# A Nanobody Interface on a GIY-YIG Domain Protein

A proline sits in a surface loop of the target, a GIY-YIG catalytic domain-containing protein from an unclassified Curtobacterium. With its neighbours it offers a binder both nonpolar side chains and polar backbone groups. A nearby helix and further loops complete the site.

Target sequence: MSALPSAARPEDVLARAVGDAVQVLNGQLRRAGAADVPNAPGLYAIWADGAVTEQLGIGSQGRAAPIYIGKAERSLRDRDLRAHFGVDGAKVRSGSSTLRRSLSALLADELELRPVPRGKTASDASKGFSLHPEDEGRLSTWMQDRLELATWALPVGLGIRLGDVESRVIRHWDPPLNIVHAPTSRTALRAARAALRFRAHDTIP

Starting nanobody (VHH): EVQLVESGGGLVQAGGSLRLSCVASGITISGNALAWYRQPPGNERDWVATISGGLEVYADSVKGRFTVSRDNAKNTLYLQMNSLEPEDTATYYCWDENNQIWGQGTLVTVSS

This is the structural model for those sequences.
């Protein structure tokens, strides 16, 4: 029997890659460890239980779907362990992580997170925000304690763009913390992030 | 002590078949994205085939002749090569995308 048609279309390869990614990302890593996260490009899924989704005010999905899908163009290990979760004492800035900015906006009062301006000018509300350095640690600890990570390494030789797989996986699960590519509008999440950004720039040093 | 070791290469006449093996030690390859590459004499390393979960894809030059597979219990990746031609002569390498490691290679020579 022939293996595959020699003229397999790119859409067929993309669809199979999306299916593989969804299956793998539906399996779960409990806590991030350097040995368990690939040092490779790919996608990742952030999972949370019902207590966490209630705490975040993002519906009652529990573990029916991940709360966030993202990609790493170079290294899942660097993106997830260092930039998002702050593992191994990595110094993180929430201003460099959309995931951390969204969580900051939803947890600001409960974790007493103090937003600060990003960049040199405190008066420019369009610059975004980060957190006070001590509060970055508190957010990192919360993420390491409450969130779970699954990863899918991008197979070589597919001739497809990682972003195309990402967008389809996001459309498949509609994760509540995803804004770009999500089928459902995220007006409330955007408003929460904007409010925290304005608080950062209204705070007088 | 993390290694991928290829074996099964050798001299074969055109039209013949070979089965290459890639045994992993120090890591588990089940669930990983795995691939075969080959490097013809004096040339760059070219992608041959990829396996990840139920996904198998092949370079156009080998479709219908080569089959990639794995045996998770033996921690081994395979490449079945049929209908070999002289242009298939190369050193064949396995690749584990998750761990970003190469094997040491096994030489396949296809004679007329």
């Amino acid at each position: 029997m022939s293996a595959l048609p020699s003229a397999a279309r790119p859409e067929d390869v993309l669809a199979r890659a999306v299916g593989d990614a969804v299956q793998v990302l539906n399996g779960q890593l409990r806590r991030a460890g350097a040995a368990d996260v690939p040092n490779a490009p790919g996608l990742y899924a952030i999972w949370a239980d019902g207590a966490v989704t209630e705490q975040l005010g993002i519906g009652s999905q529990g573990r029916a779907a991940p709360i966030y899908i993202g990609k790493a163009e170079r290294s899942l290990r660097d993106r997830d362990l260092r930039a998002h979760f702050g593992v191994d004492g990595a110094k993180v800035r929430s201003g460099s992580s959309t995931l951390r900015r969204s969580l900051s906006a939803l947890l600001a009062d409960e974790l007493e997170l103090r937003p600060v301006p990003r960049g040199k000018t405190a008066s420019d509300a369009s610059k975004g925000f980060s957190l006070h350095p001590e509060d970055e640690g508190r957010l990192s600890t919360w993420m390491q304690d409450r969130l779970e990570l699954a990863t899918w390494a991008l197979p070589v030789g597919l001739g497809i763009r990682l972003g195309d797989v990402e967008s389809r996986v996001i459309r498949h699960w509609d994760p509540p913390l995803n804004i770009v590519h999500a089928p459902t509008s995220r007006t409330a999440l955007r408003a929460a992030r904007a409010a925290l950004r304005f608080r950062a720039h209204d705070t007088i040093p | 002590e993390v290694q991928l070791v290829e074996s099964g290469g050798g001299l074969v006449q055109a039209g013949g078949s070979l089965r290459l093996s890639c045994v992993a030690s120090g890591i588990t390859i089940s669930g990983n994205a795995l691939a075969w590459y080959r490097q013809p004499p004096g040339n760059e390393r070219d992608w041959v085939a990829t396996i990840s979960g139920g996904l198998e894809v092949y370079a156009d030059s080998v479709k219908g002749r080569f089959t990639v597979s794995r045996d998770n219990a033996k921690n081994t990746l395979y490449l079945q090569m049929n209908s070999l031609e002289p242009e298939d002569t190369a050193t064949y390498y396995c690749w584990d995308e998750n761990n970003q490691i190469w094997g040491q290679g096994t030489l396949v020579t296809v004679s007329s």

Numbering is sequential along each chain and follows no antibody scheme. All structures here are models, and the effect of each substitution on binding comes from computation, not measurement.

In the starting model, binder residues Ala33, Thr50 and Ser52 surround that proline, Pro155. Further along the target loop, Val156 meets the binder's Tyr37 and Trp95, Gly157 meets Trp47, and Leu158 meets Leu55 and Val57. Of the nanobody's three binding loops, CDR2 also reaches Arg16 and Asp20 on the target helix, while CDR3 lies against target Ala40. Each trial alters the best design so far, called the incumbent, and is compared with it.

## Contacts across the three binding loops

Trial 1 makes A33L in CDR1, and predicted binding is far weaker. Ala33 rests its methyl group against target Pro155, whereas the leucine variant cannot be placed on the target with confidence. A bulky, wholly nonpolar side chain may fit poorly here, although no reliable model shows how.

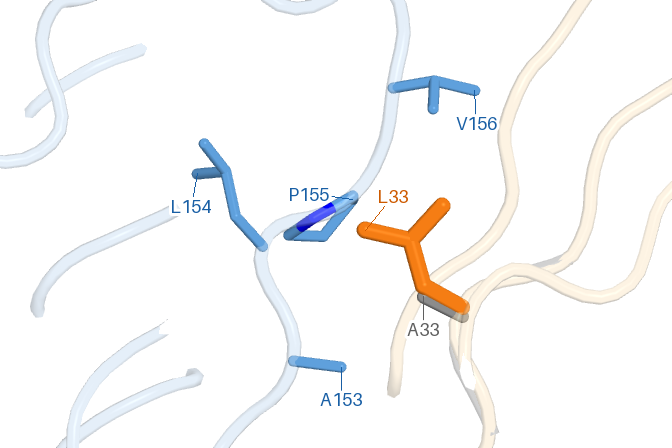
A33L is overlaid on the earlier pose near target Ala153 to Val156, with the old side chain gray, the new one orange and target residues blue. In every panel, a dashed line is a polar contact in that particular model; the text counts only contacts that most of the models share.

In trial 2, N98R in CDR3 is predicted to weaken binding greatly. Asn98 only grazes target Pro38, Asn39 and Ala153, yet with arginine no dependable binding arrangement emerges. Light contact evidently does not guarantee room for a long, charged side chain.

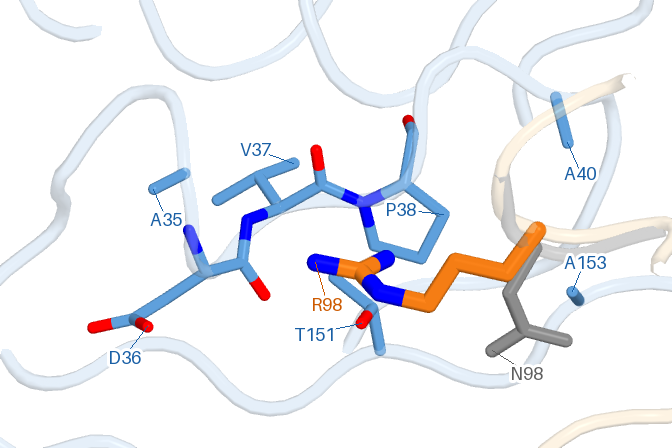
N98R is superimposed on the earlier pose beside target Asp36, Pro38, Ala40 and Ala153.

Trial 3 introduces S52N in CDR2, with a strongly negative predicted effect. Ser52 bridges two parts of the target, hydrogen bonding to Asp20 while touching Pro155. The variant's placement is uncertain. Asparagine can also donate a hydrogen bond, but its larger amide may not suit the spacing that a short hydroxyl group fits.

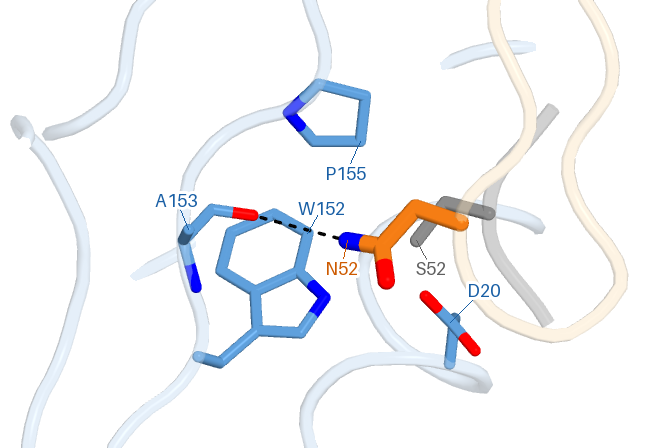
S52N appears with target Asp20, Trp152, Ala153 and Pro155.

The substitution in trial 4, L55I in CDR2, is predicted to impair binding severely. Leu55 lies against target Arg16 and Leu158, and its isomer yields no trustworthy complex. Isoleucine branches closer to the backbone, so the result suggests that shape matters here as well as hydrophobicity.

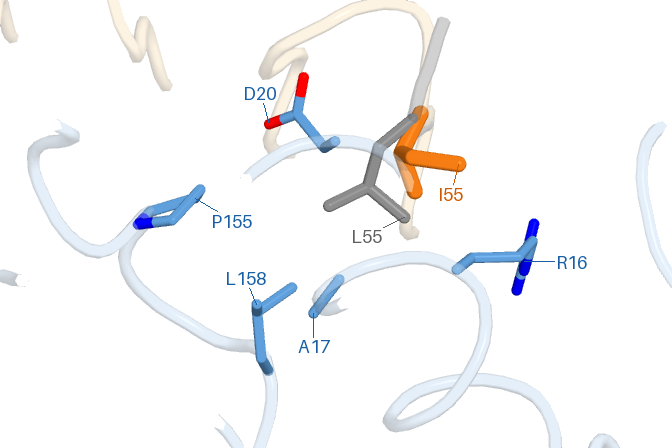
L55I is laid over the earlier pose among target Arg16, Asp20 and Leu158.

Trial 5 combines A33V with N98D, and predicted binding is much weaker. Valine puts a branched group where alanine meets target Pro155, and aspartate adds a negative charge where asparagine skims target Pro38. The modelled complex is unreliable, and the loss cannot be assigned to either substitution.

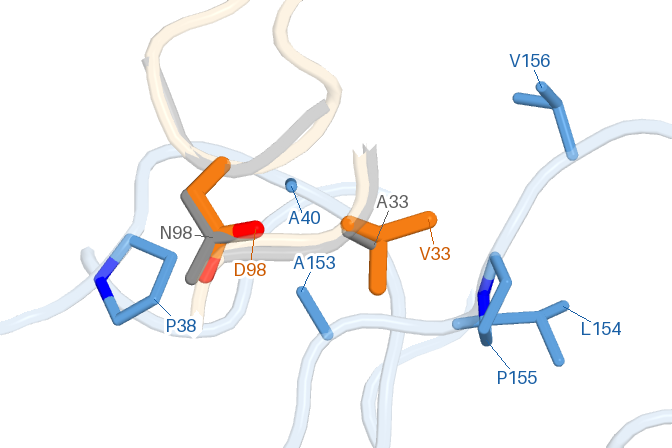
A33V and N98D are overlaid on the earlier pose near target Pro38, Ala40 and Pro155.

For trial 6, which pairs A35I in CDR1 with E97Y in CDR3, the predicted effect is strongly negative. In the incumbent, Ala35 just reaches target Val156 and Glu97 rests on target Ala40. Both replacements add bulk and could crowd the interface, but without a credible pose their effects remain unresolved.

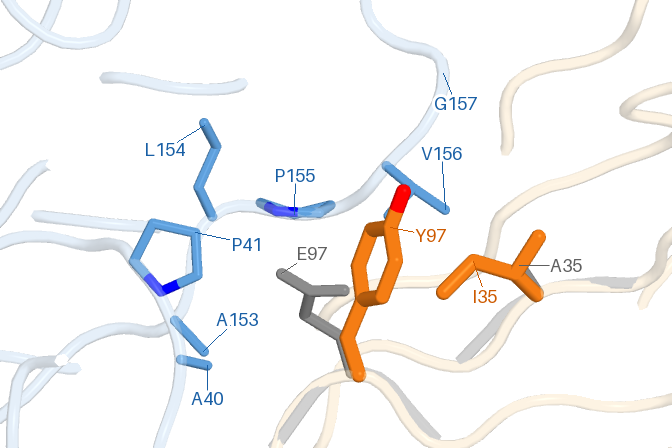
E97Y and A35I are set on the earlier pose beside target Ala40, Pro41 and Val156.

Trial 7 makes S52H together with Q100S in CDR3, and the pair is predicted to weaken binding. His52 keeps serine's hydrogen bond to target Asp20 and its contact with Pro155, and also presses against Asp20. Position 100 exchanges contact with target Ala40 for a hydrogen bond to the Asn39 backbone. Binder residues Glu56, Glu97 and Asn98 gain hydrogen bonds too, so the contacts do not explain the decline. The starting design remains the incumbent.

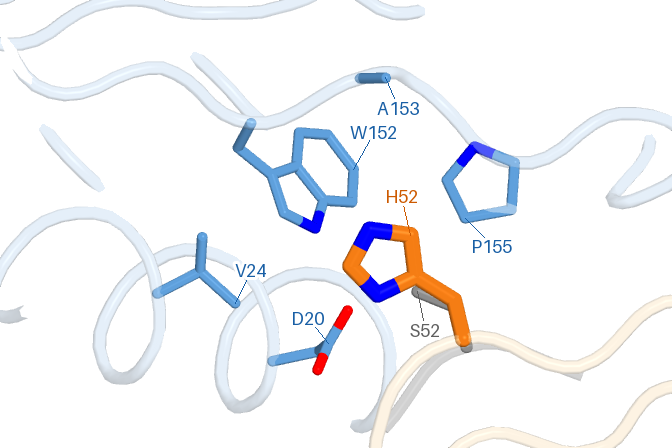
S52H is shown among target Asp20, Val24, Trp152 and Pro155.

## CDR2 and the flanking loops

Trial 8 makes G54Y in CDR2, and predicted binding is stronger. Gly54 has no lasting contact with the target. Tyr54 lies against Gln23 on the target helix, and its backbone hydrogen bonds to Asp20, which binder Leu55 now touches as well. The aromatic side chain plausibly helps by covering helix surface that glycine cannot reach. This variant becomes the incumbent.

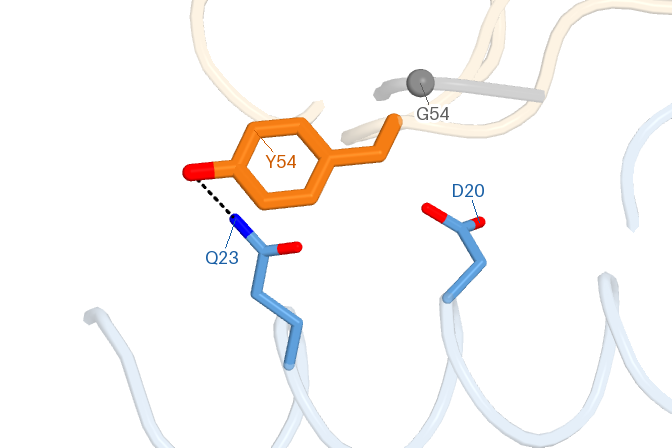
G54Y is shown beside target Asp20 and Gln23.

In trial 9, T50N in CDR2 is predicted to impair binding greatly. Thr50 touches target Pro155 and hydrogen bonds to the backbone of Val156, while the asparagine variant finds no well-defined pose. Threonine's compact pairing of methyl and hydroxyl groups seems suited to a surface that is partly nonpolar and partly backbone.

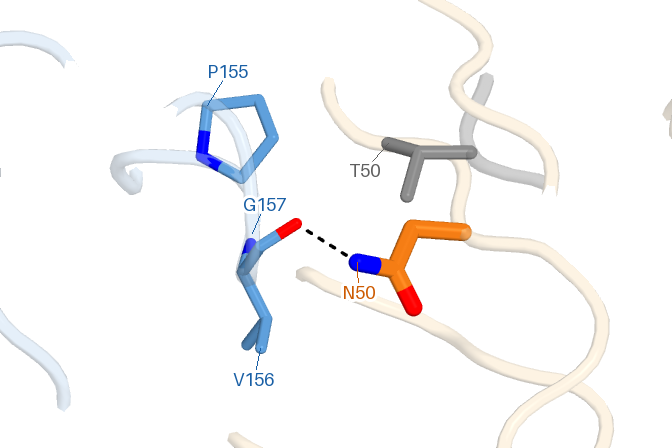
T50N appears next to target Pro155, Val156 and Gly157.

Trial 10 tests N98K, and the predicted effect is again strongly negative. Asn98 rests against target Pro38 in this incumbent, and lysine leaves the binder's position in doubt. Like arginine, lysine is long and positively charged, and either property could be responsible.

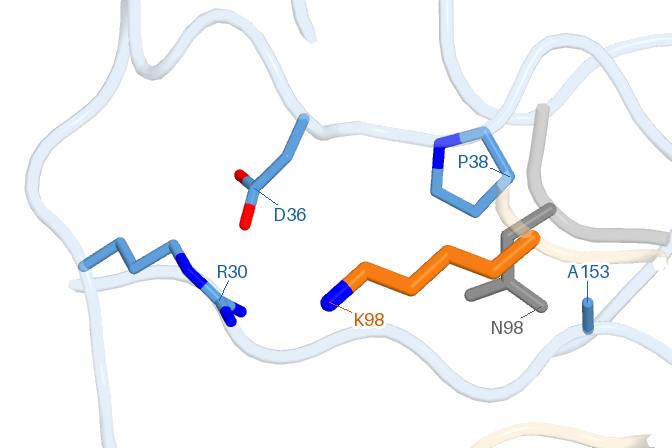
N98K is overlaid on the earlier pose with target Arg30, Asp36, Pro38 and Ala153.

Trial 11 repeats S52N, now alongside Tyr54, and predicted binding is far weaker. Ser52 still links target Asp20 and Pro155 in the incumbent, and asparagine again gives no reliable complex. The added helix contact nearby does not appear to make this position more tolerant.

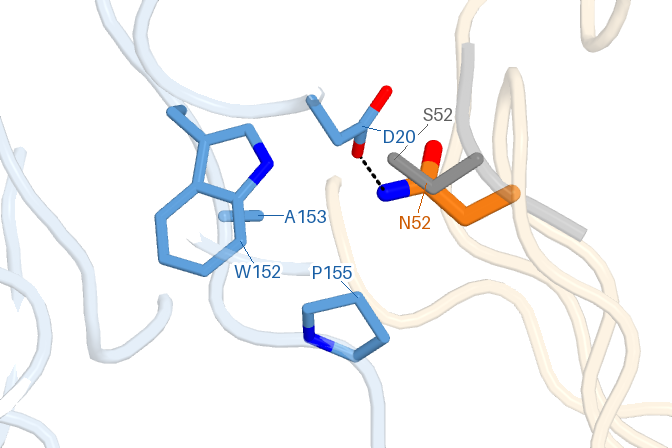
S52N is drawn with target Asp20, Trp152, Ala153 and Pro155.

Trial 12 joins A33T to the reversion Y54G, a combination predicted to weaken binding greatly. Thr33 touches target Pro155 as alanine does, and binder Gln100 gains contact with target Asn39. Gly54 keeps the backbone hydrogen bond to target Asp20 but loses the contact with Gln23. That bond therefore does not require tyrosine. Losing the ring probably contributes to the decline, given trial 8, but threonine's share is unknown.

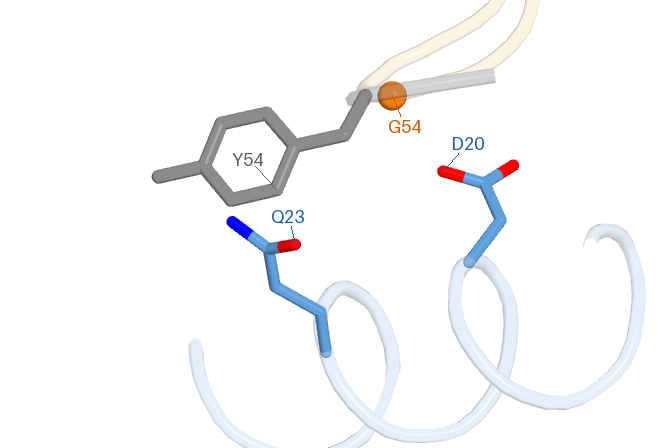
Y54G is shown next to target Asp20 and Gln23.

With S52D in trial 13, predicted binding is much weaker. Serine's hydrogen bond partner is target Asp20, so the substitution would bring two carboxylates close together. No convincing pose results. Repulsion is plausible, but neutral asparagine also fares badly, which points to size as a shared problem. The incumbent still carries only G54Y.

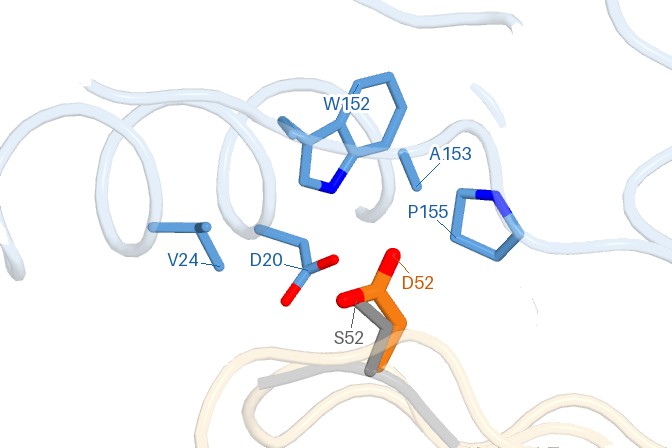
S52D is superimposed on the earlier pose near target Asp20, Val24 and Pro155.

## Around the target's Pro155 loop

Trial 14 combines G53A in CDR2 with E97Q in CDR3, and the pair is predicted to improve binding. Position 53 hydrogen bonds through its backbone to target Asp20 both before and after. Glu97 only brushes the target in the incumbent, whereas Gln97 hydrogen bonds to the backbone of Leu154 and Val156 and lies against Pro155 and Val156. Unlike a carboxylate, an amide can both donate and accept hydrogen bonds, which suits exposed backbone.

Elsewhere, binder Tyr54 gains packing against target Asp20, and binder Asn99 and Gln100 hydrogen bond to target Arg77 and the Asn39 backbone, respectively. Framework Tyr37 loses its contact with target Val156. The glutamine offers an attractive explanation, but neither substitution is tested alone. Both pass into the new incumbent.

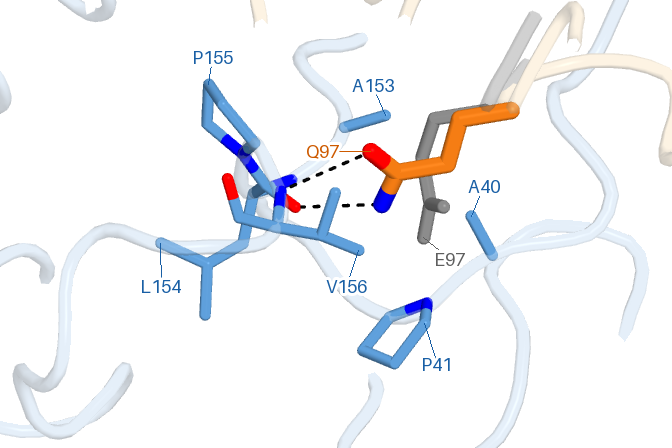
E97Q appears among target Ala40, Leu154, Pro155 and Val156.

Trial 15 returns to A33L, and the predicted effect is strongly negative. Ala33 still sits against target Pro155, and the leucine variant again lacks a dependable pose. Since trial 1 ends the same way, the mismatch is probably local to this position.

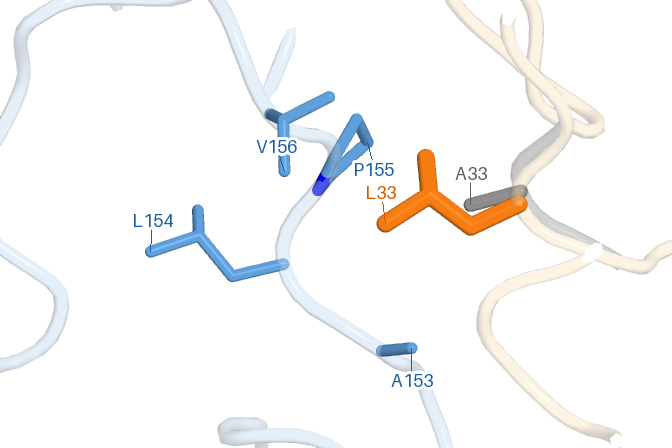
A33L is laid over the earlier pose beside target Ala153 to Val156.

In trial 16, S52R is predicted to impair binding severely. In place of serine's hydrogen bond, Arg52 forms a salt bridge with target Asp20. It also hydrogen bonds to the Ala153 backbone and touches Asp20, Val24, Trp152 and Pro155. However, binder Glu56, Asn98 and Asn99 lose their respective hydrogen bonds to target Arg16, Asn39 and Arg77. Accommodating the long side chain seems to cost more across the interface than it gains locally.

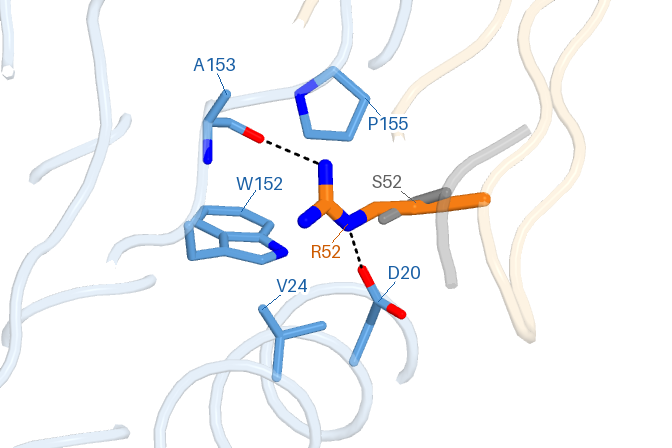
S52R is shown with target Asp20, Val24, Trp152, Ala153 and Pro155.

Trial 17 tries S52W, and predicted binding is far weaker. Trp52 spreads over target Arg16, Ala17, Asp20, Pro155 and Leu158 but lacks serine's hydrogen bond, and the binder shifts. Although its Trp47 gains contact with target Val156, Thr50 no longer nestles against Pro155 and Val156, and Tyr54 loses its backbone bond to Asp20. The large ring apparently fits only by displacing its neighbours.

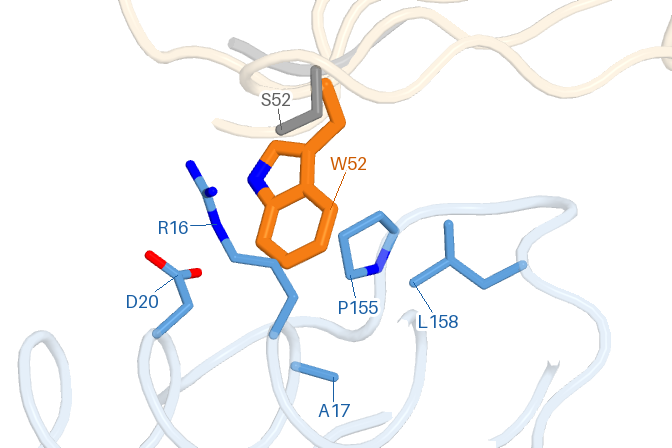
S52W is shown near target Arg16, Asp20, Pro155 and Leu158, with the old binder overlaid on the new pose.

Trial 18 makes A33N, which is predicted to strengthen binding. Asn33 preserves alanine's contact with target Pro155 and adds a hydrogen bond to the backbone of Ala153. Binder Leu55 and Gln97 also pick up contacts with target Arg16 and Ala40, respectively. Asparagine resembles leucine in shape, so size alone is unlikely to explain the A33L results. A larger side chain here may need a polar group to satisfy the backbone it approaches. The substitution is kept.

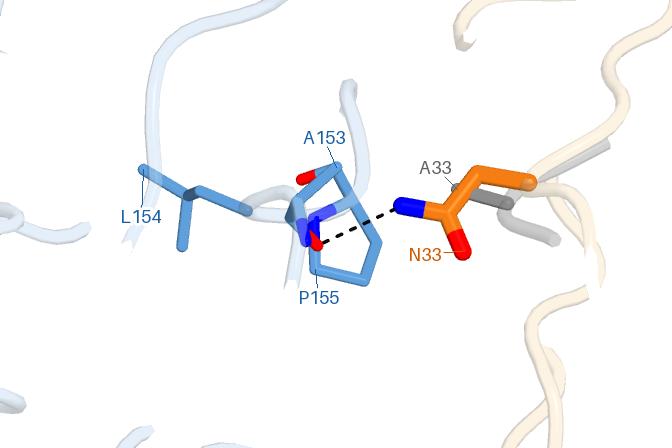
A33N appears beside target Ala153, Leu154 and Pro155.

## The interface as a whole

The best design overall carries A33N, G53A, G54Y and E97Q. Its predicted binding is far stronger than that of the starting nanobody, and its interface is modelled with confidence.

Final sequence: EVQLVESGGGLVQAGGSLRLSCVASGITISGNNLAWYRQPPGNERDWVATISAYLEVYADSVKGRFTVSRDNAKNTLYLQMNSLEPEDTATYYCWDQNNQIWGQGTLVTVSS

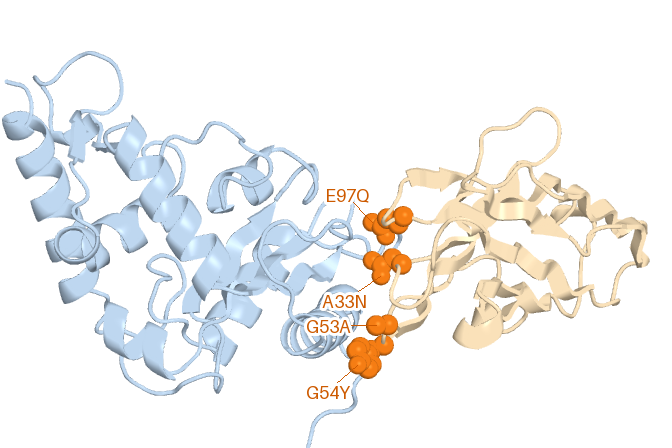
The final complex has the target in pale blue and the binder in pale orange, with side chains that differ from the start as orange spheres.

The predictions favor a binder that covers the nonpolar surface from target Pro155 to Leu158 while hydrogen bonding to the backbone in and beside that loop. Asn33 bonds to target Ala153, Gln97 to Leu154 and Val156, and Thr50 to Val156, so neutral polar side chains of the proper length suit these positions. The evidence for Gln97 is shared with Ala53. Binder Trp47, Val57 and Trp95 provide hydrophobic cover, although no trial varies them.

Against the target helix, the models favor a small hydroxyl side chain at binder position 52 to meet Asp20, tyrosine at 54 to lie over Asp20, Gln23 and Val24, and leucine at 55 beside Arg16. At the CDR3 edge, the binder's Asn98, Asn99 and Gln100 together engage target Pro38, Asn39 and Arg77.

The predictions argue against larger or charged residues at binder position 52, leucine at 33, asparagine at 50, isoleucine at 55 and long, positively charged side chains at 98. Extra contacts at one position are not enough to improve predicted binding, particularly when they come at the expense of hydrogen bonds elsewhere.